# Substitutions in a minibinder against a Streptomyces winged helix-turn-helix protein

The target is a winged helix-turn-helix domain-containing protein from Streptomyces.

Target sequence: MSSYPLVGDGIDPVVLSRTLSLPHPQMRVVAFYLTARKDPEFDYGVVMTGQEIAEAIDMNRTTFSKQLPVLTKAGWLRVAQRHGNVTYYGLGPVAEPERSNVVPLRRTA

Starting binder: SAREFARRILNYARVVDELLAKARTVEEAEDMLEFVEFIMREIRKKIRKAKTEERRRIYEEALEKYKELKRKIEEKIEELAQ

The predicted pose of the binder on its target:
Amino acid sequence: MSSYPLVGDGIDPVVLSRTLSLPHPQMRVVAFYLTARKDPEFDYGVVMTGQEIAEAIDMNRTTFSKQLPVLTKAGWLRVAQRHGNVTYYGLGPVAEPERSNVVPLRRTA
Amino acid sequence: SAREFARRILNYARVVDELLAKARTVEEAEDMLEFVEFIMREIRKKIRKAKTEERRRIYEEALEKYKELKRKIEEKIEELAQ
Repeated sequence: MSSYPLVGDGIDPVVLSRTLSLPHPQMRVVAFYLTARKDPEFDYGVVMTGQEIAEAIDMNRTTFSKQLPVLTKAGWLRVAQRHGNVTYYGLGPVAEPERSNVVPLRRTA
Repeated sequence: SAREFARRILNYARVVDELLAKARTVEEAEDMLEFVEFIMREIRKKIRKAKTEERRRIYEEALEKYKELKRKIEEKIEELAQ
């Protein structure tokens, strides 16, 4: 049984290479989510509103909001938790393949 | 924490540096430059908002490493454009 790999400080070079190849608005959104604090109590989502994130990355709010469904469908993001009308997102399986692949890789962590 | 953020983005810088060594086109290097410039803007925002001298120094050290990486990317672009 391989040990469960720690992914906190590192990034798979393949994941970063794929991020760099994204259209620039999408690349900026993914880069933000790669760097942002993930809250374990919110299923490792980034606990910030869409307005807060758009302001943080200097992106028009409408342009930012348009990236979310595209990136979620492509697997870069995932819905971490919903609180009323606010949705918090985290990194999806494309961005964290080791976390997504723990079970297929080994039965024990 | 400021140290966790800095460690993460310095790891990203190391990976970009590795990818830069393998870059074959100006487009690849320009994508790296866009990413690096984005992270530098994020670092500068954290410097402006830092509440303690310790936090500010951590971010400034990370910014200096990113400035070095940016110069390397710009040099690579010039090499590839020849």

None of these binders has been made or tested; all structures and binding effects are predictions.

## R8K+K45Y

Is R8K+K45Y predicted to weaken or strengthen the binder's association with the target?

Result: It weakens it greatly. In the starting binder, R8 on helix 1 hydrogen-bonds to the backbone of target G8, while K45 on helix 2 bonds to the backbone of target A56 and forms a salt bridge with D58. The variant has no reliable placement. Tyrosine cannot keep that salt bridge, but either substitution could be responsible. The start remains the reference, meaning the best design so far, on which each variant is built.

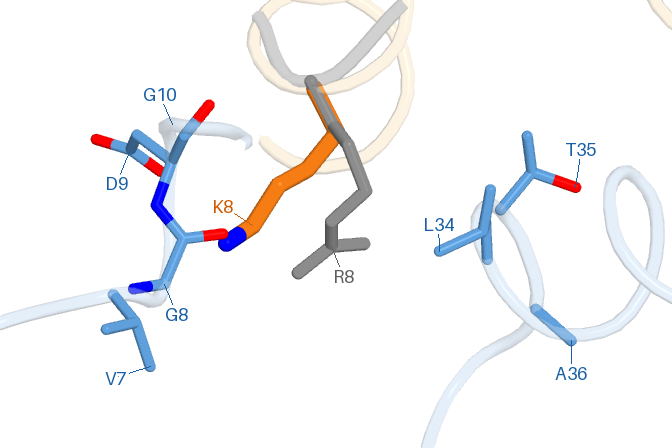
R8K overlaid on the earlier pose, with the old side chain gray, the new one orange and target residues, including G8 and D9, blue. Dashes in these pictures mark polar contacts in a single prediction; the text goes by what most predictions agree on, which may be fewer bonds.

## R8V+R41K

Where does the R8V+R41K variant land in predicted binding relative to the reference?

Result: Far below it. Valine cannot make binder R8's hydrogen bond, and lysine at 41 in helix 2 keeps a positive charge where arginine sits near target R28. The binding mode becomes uncertain, and the two effects cannot be separated.

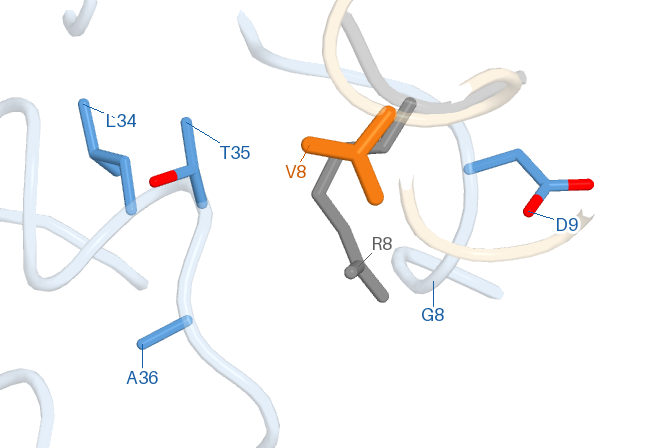
R8V overlaid on the earlier pose, near target G8, D9 and T35.

## N11S

Does N11S make this a weaker binder in the predictions?

Result: Yes, much weaker. N11 in helix 1 rests against the target's D9 and G10 and hydrogen-bonds to the backbone of I11. Serine may be too short to reach this loop, and no dependable complex emerges.

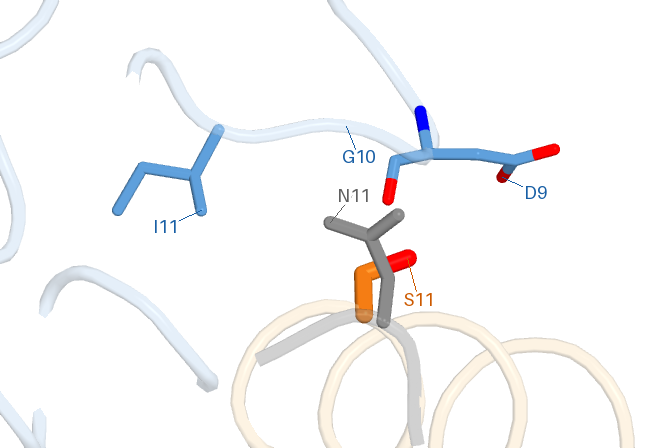
N11S overlaid on the earlier pose, beside target D9, G10 and I11.

## F5Q

Is predicted binding diminished in the F5Q variant?

Result: Yes, sharply. F5 in helix 1 only grazes target T35, yet with glutamine the binder has no settled position. So slight a contact does not explain the loss.

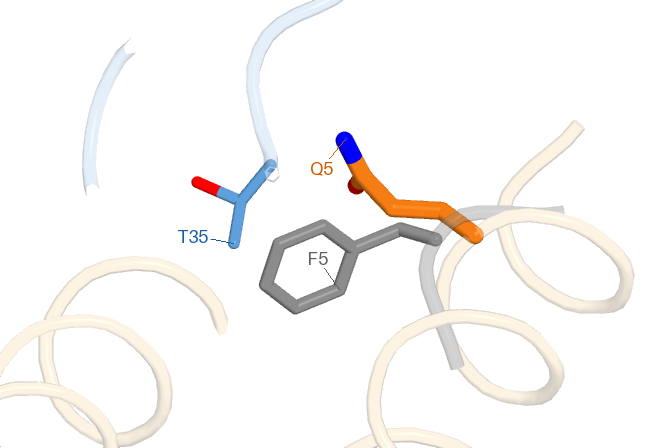
F5Q overlaid on the earlier pose, with target T35.

## V15F

Does V15F weaken or strengthen the modelled association?

Result: It weakens it severely. V15 in helix 1 nestles among target I11, P13 and L16. Phenylalanine is also hydrophobic but probably too large for this space, and the variant cannot be placed with confidence.

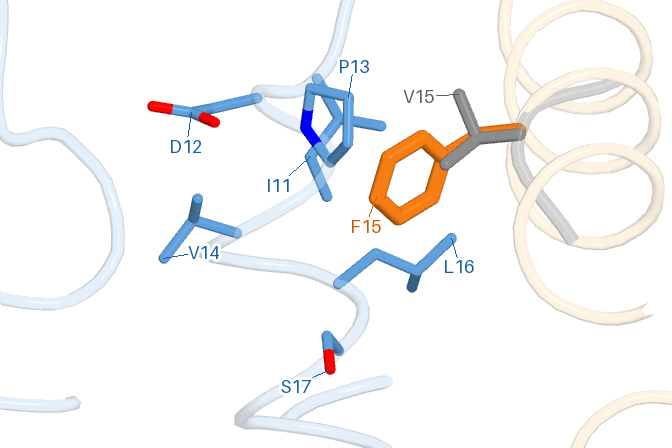
V15F overlaid on the earlier pose, among target I11, P13 and L16.

## R41M

Where do the predictions put R41M relative to the reference?

Result: Far above it. Binder R41 holds a positive charge close to target R28, whereas M41 lies against target I57 and D58. Binder E42 also gains a hydrogen bond to target T35. The neutral, flexible methionine probably relieves repulsion while adding nonpolar contact. This variant becomes the reference.

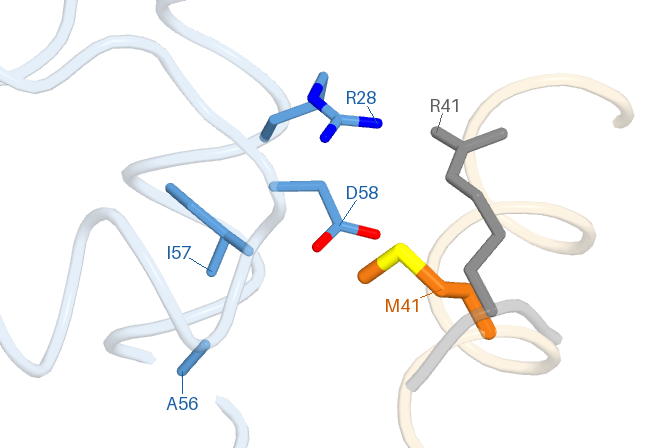
R41M with target R28, I57 and D58.

## F35Y+F38Y

Is F35Y+F38Y expected to make a weaker binder?

Result: Yes, far weaker, with no clear binding mode. In helix 2, F35 contacts target L16, L20, M27 and A31, and F38 contacts target R28, A31, F32 and I57. Burying hydroxyl groups against this largely nonpolar surface is plausibly costly, though either tyrosine might account for the loss.

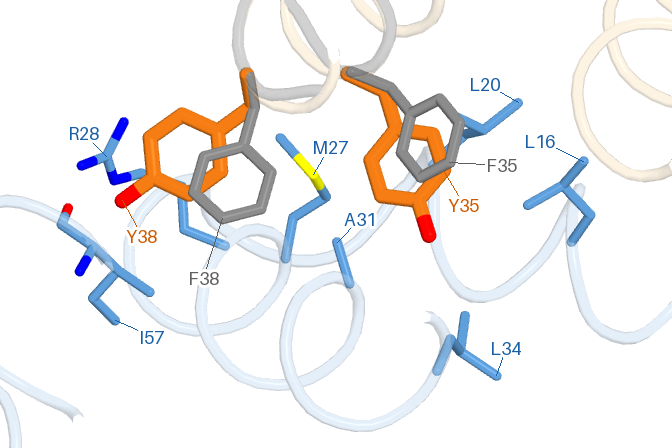
F35Y+F38Y overlaid on the earlier pose, with target L16, M27, A31 and I57.

## I9V+Y12F

Is computed binding diminished in the I9V+Y12F variant?

Result: No; it is enhanced. In helix 1, F12 keeps tyrosine's contacts with target I11, L34 and T35 but gives up the hydrogen bond to the L34 backbone. Binder position 9 brushes T35 before and after, and binder E42 now also leans on T35. The hydroxyl appears dispensable, although neither substitution can be credited alone. Both join the reference.

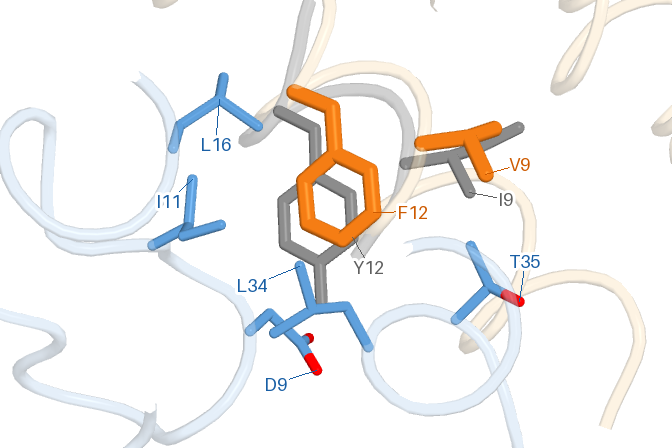
I9V+Y12F with target I11, L34 and T35.

## R8M

Does R8M weaken or strengthen the predicted association?

Result: It weakens it greatly. In this reference, binder R8 forms a salt bridge with target D9, rests on T35 and bonds to its backbone, despite the like charge of target K38 nearby. Methionine offers length without charge or hydrogen-bond donors, which may be why the complex becomes uncertain.

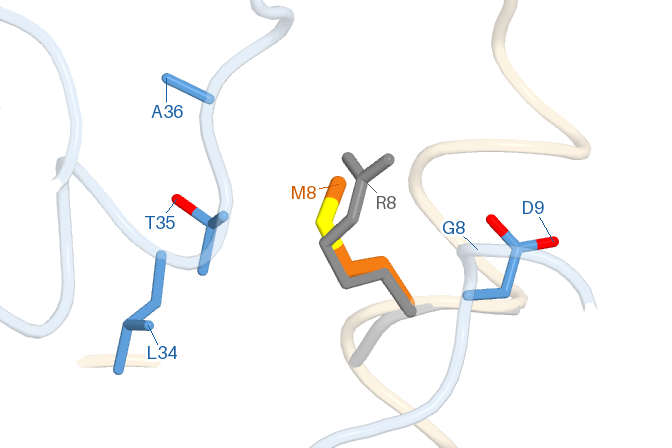
R8M overlaid on the earlier pose, near target D9 and T35.

## F5Y+M41L

Where does F5Y+M41L land against the reference in computed binding?

Result: Far below it. Binder F5 sits against target T35, which Y5 only skims. Binder M41 contacts target I57, whereas L41 merely brushes R28 and D58. Target T35 also loses its backbone bond from binder R8 and its packing with E42. Branched leucine may fit less well than methionine, but its effect is not isolated.

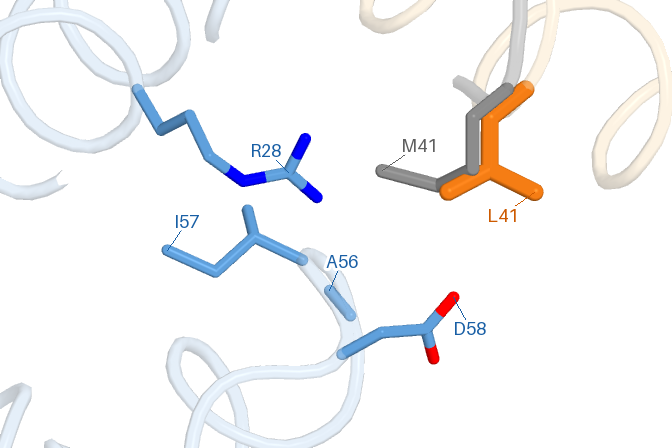
M41L with target R28, I57 and D58.

## V16M

Does V16M make the modelled binder weaker?

Result: Yes, much weaker. V16 in helix 1 makes only glancing contact with target L16, and the variant finds no convincing placement. The longer methionine might crowd the interface, but the contacts do not establish a cause.

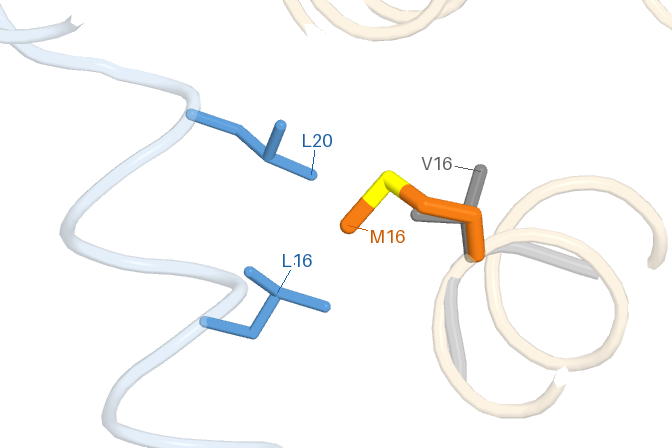
V16M overlaid on the earlier pose, near target L16 and L20.

## F38W

Is predicted binding diminished in the F38W variant?

Result: Yes, severely. Binder F38 fits among target R28, A31, F32 and I57. With tryptophan the arrangement is no longer well defined, suggesting that ring size and shape matter here as well as aromatic character.

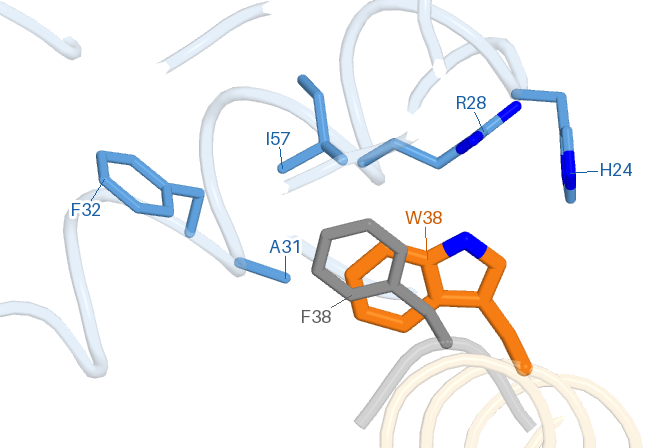
F38W overlaid on the earlier pose, among target R28, A31, F32 and I57.

## E34Y+F38E

Does E34Y+F38E weaken or strengthen the computed association?

Result: It weakens it drastically, leaving no trustworthy complex. E34 in helix 2 lies against target H24 and M27, and tyrosine changes both its bulk and its charge. Glutamate at 38 replaces a ring facing target F32 and I57 with a charge. That seems unfavorable, though both substitutions may contribute.

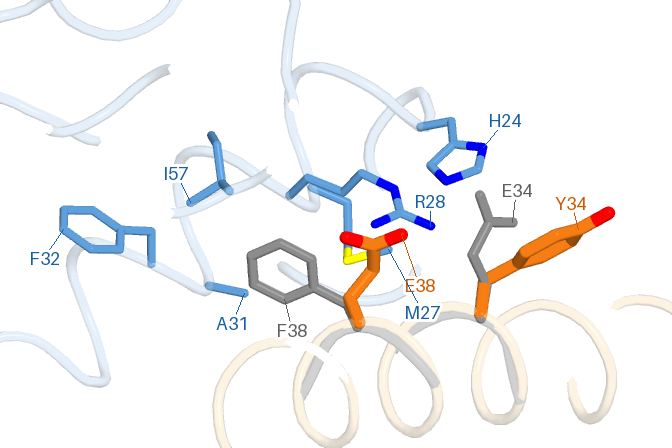
E34Y+F38E overlaid on the earlier pose, with target H24, M27, F32 and I57.

## L19E

Where does L19E fall relative to the reference in predicted affinity?

Result: Far below it. L19 in helix 1 covers target S17, and the glutamate variant has no reliable orientation. A carboxylate here may have to shed water without finding an adequate partner.

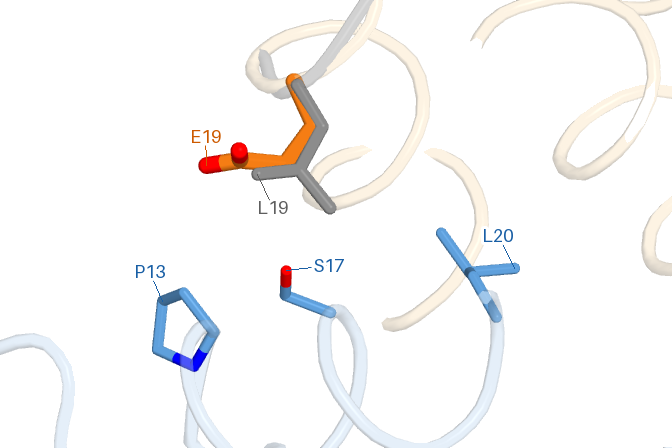
L19E overlaid on the earlier pose, near target P13, S17 and L20.

## N11K

Is N11K predicted to make this a weaker binder?

Result: Yes, far weaker. Binder N11 here bonds to the backbone of target D9 and touches G10; with lysine, the binding mode is unresolved. Since shorter serine also fares badly, the loop seems to favor asparagine's particular reach and amide geometry.

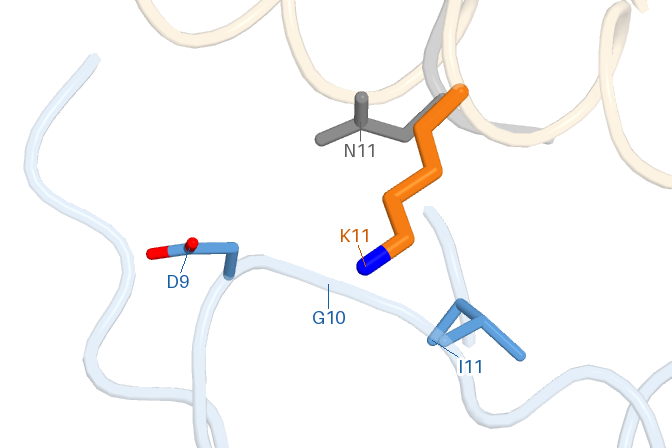
N11K beside target D9, G10 and I11.

## L19N+E34H

Is modelled binding diminished in the L19N+E34H variant?

Result: Yes, greatly. Binder L19 contacts target S17, and binder E34 contacts target H24 and M27, but the variant's position is too uncertain to assign contacts. The result agrees with L19E in suggesting a nonpolar preference at 19, although histidine at 34 could also be responsible.

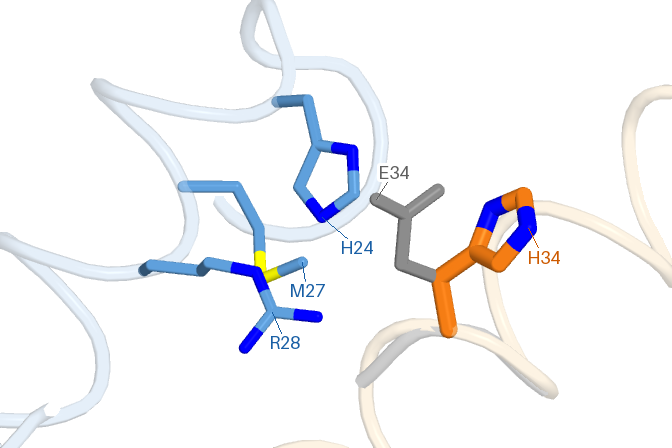
E34H overlaid on the earlier pose, near target H24, M27 and R28.

## E42L

Does E42L weaken or strengthen the predicted association?

Result: It strengthens it. E42 in helix 2 presses against target T35 and hydrogen-bonds to it, while L42 only lightly touches target T35, A56 and I57. Contacts alone do not explain the gain. Perhaps partly burying glutamate costs more than its hydrogen bond returns. E42L is carried into the reference.

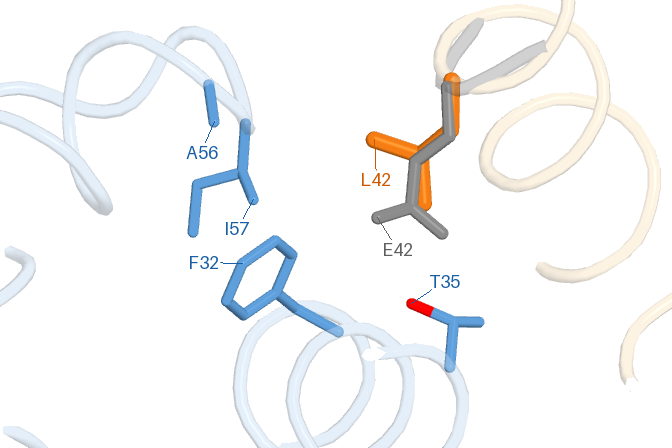
E42L with target F32, T35, A56 and I57.

## F35W

Where does F35W land relative to the reference in modelled binding?

Result: Below it. Binder W35 keeps contact with target L16, L20 and M27 and adds a hydrogen bond to T19, but loses A31. Binder F12 shifts from target L34 toward L16 and A31, and binder L19 picks up target P13. Meanwhile, binder F5 loses its packing against target T35, and K45 its bond to the target's A56 backbone. The larger ring seems to shift the interface at a net cost.

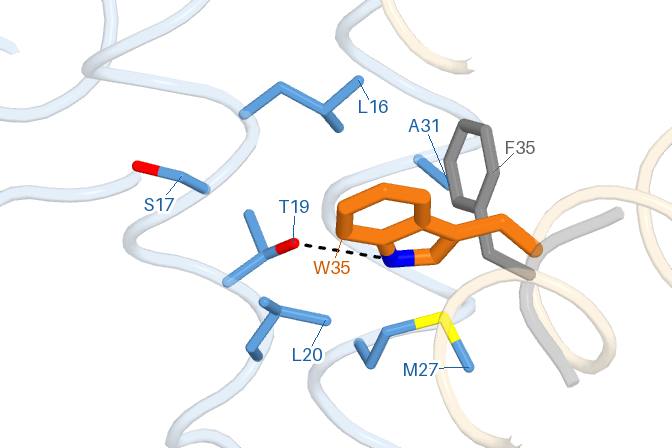
F35W with target L16, T19, L20, M27 and A31.

## F5N

Does F5N make this a weaker binder in the predictions?

Result: No, binding is about unchanged, and the reference keeps F5. Binder F5 rests on target T35, while N5 makes no consistent contact. The ring therefore appears dispensable here. F5Q fares much worse in the starting binder, a difference the contacts do not explain.

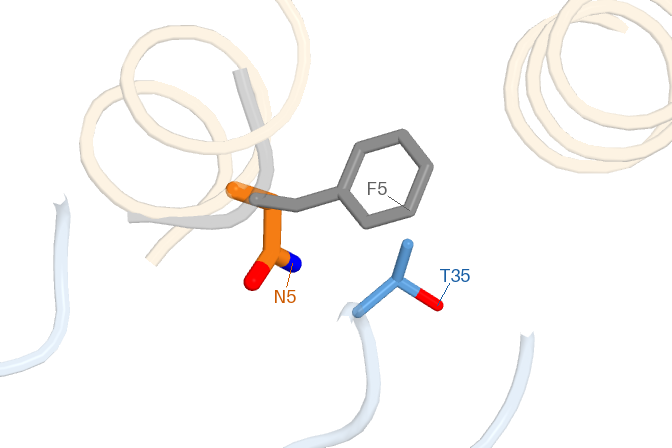
F5N with target T35.

## The highest-ranked design

The best design carries I9V+Y12F+R41M+E42L. It is predicted to bind far better than the start, through a confidently modelled interface.

Final sequence: SAREFARRVLNFARVVDELLAKARTVEEAEDMLEFVEFIMMLIRKKIRKAKTEERRRIYEEALEKYKELKRKIEEKIEELAQ

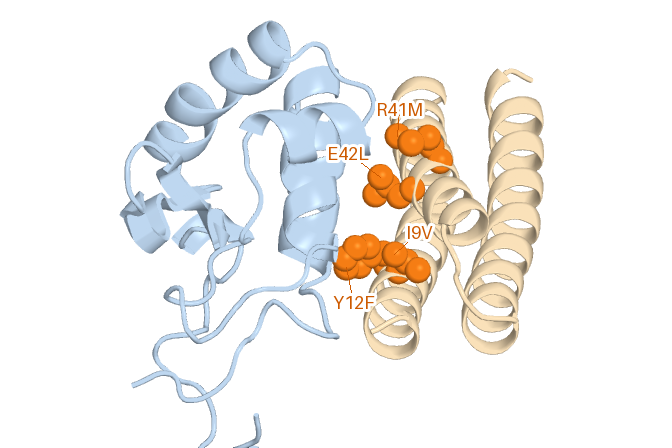
The final complex, with the target pale blue, the binder pale orange and the side chains that differ from the start as orange spheres.

## What this target wants from a binder

The predictions favor a closely fitted hydrophobic face across two helices. On helix 1, F12 meets target I11, L34 and T35, V15 meets P13 and L16, and L19 covers S17. On helix 2, F35 and F38 span the target surface from L16 and L20 to F32 and I57. Neutral, nonpolar side chains are preferred next to them: methionine at binder position 41, near target R28, and leucine at 42.

Around this face, the predictions favor specific polar groups. Binder R8 and N11 hold the target's G8 and D9 loop, with R8 also bonding to the T35 backbone. In the final model, binder E34 and K45 form salt bridges with target R28 and D58, respectively, although neither is varied alone.

On the binder, the predictions argue against extra bulk at 15, 16, 35 or 38, tyrosines at both 35 and 38, glutamate at 19, a positive charge at 41, and replacing R8 or N11. A hydrogen bond is no guarantee of improvement: F35W adds one and ranks lower, while E42L gives one up and ranks higher.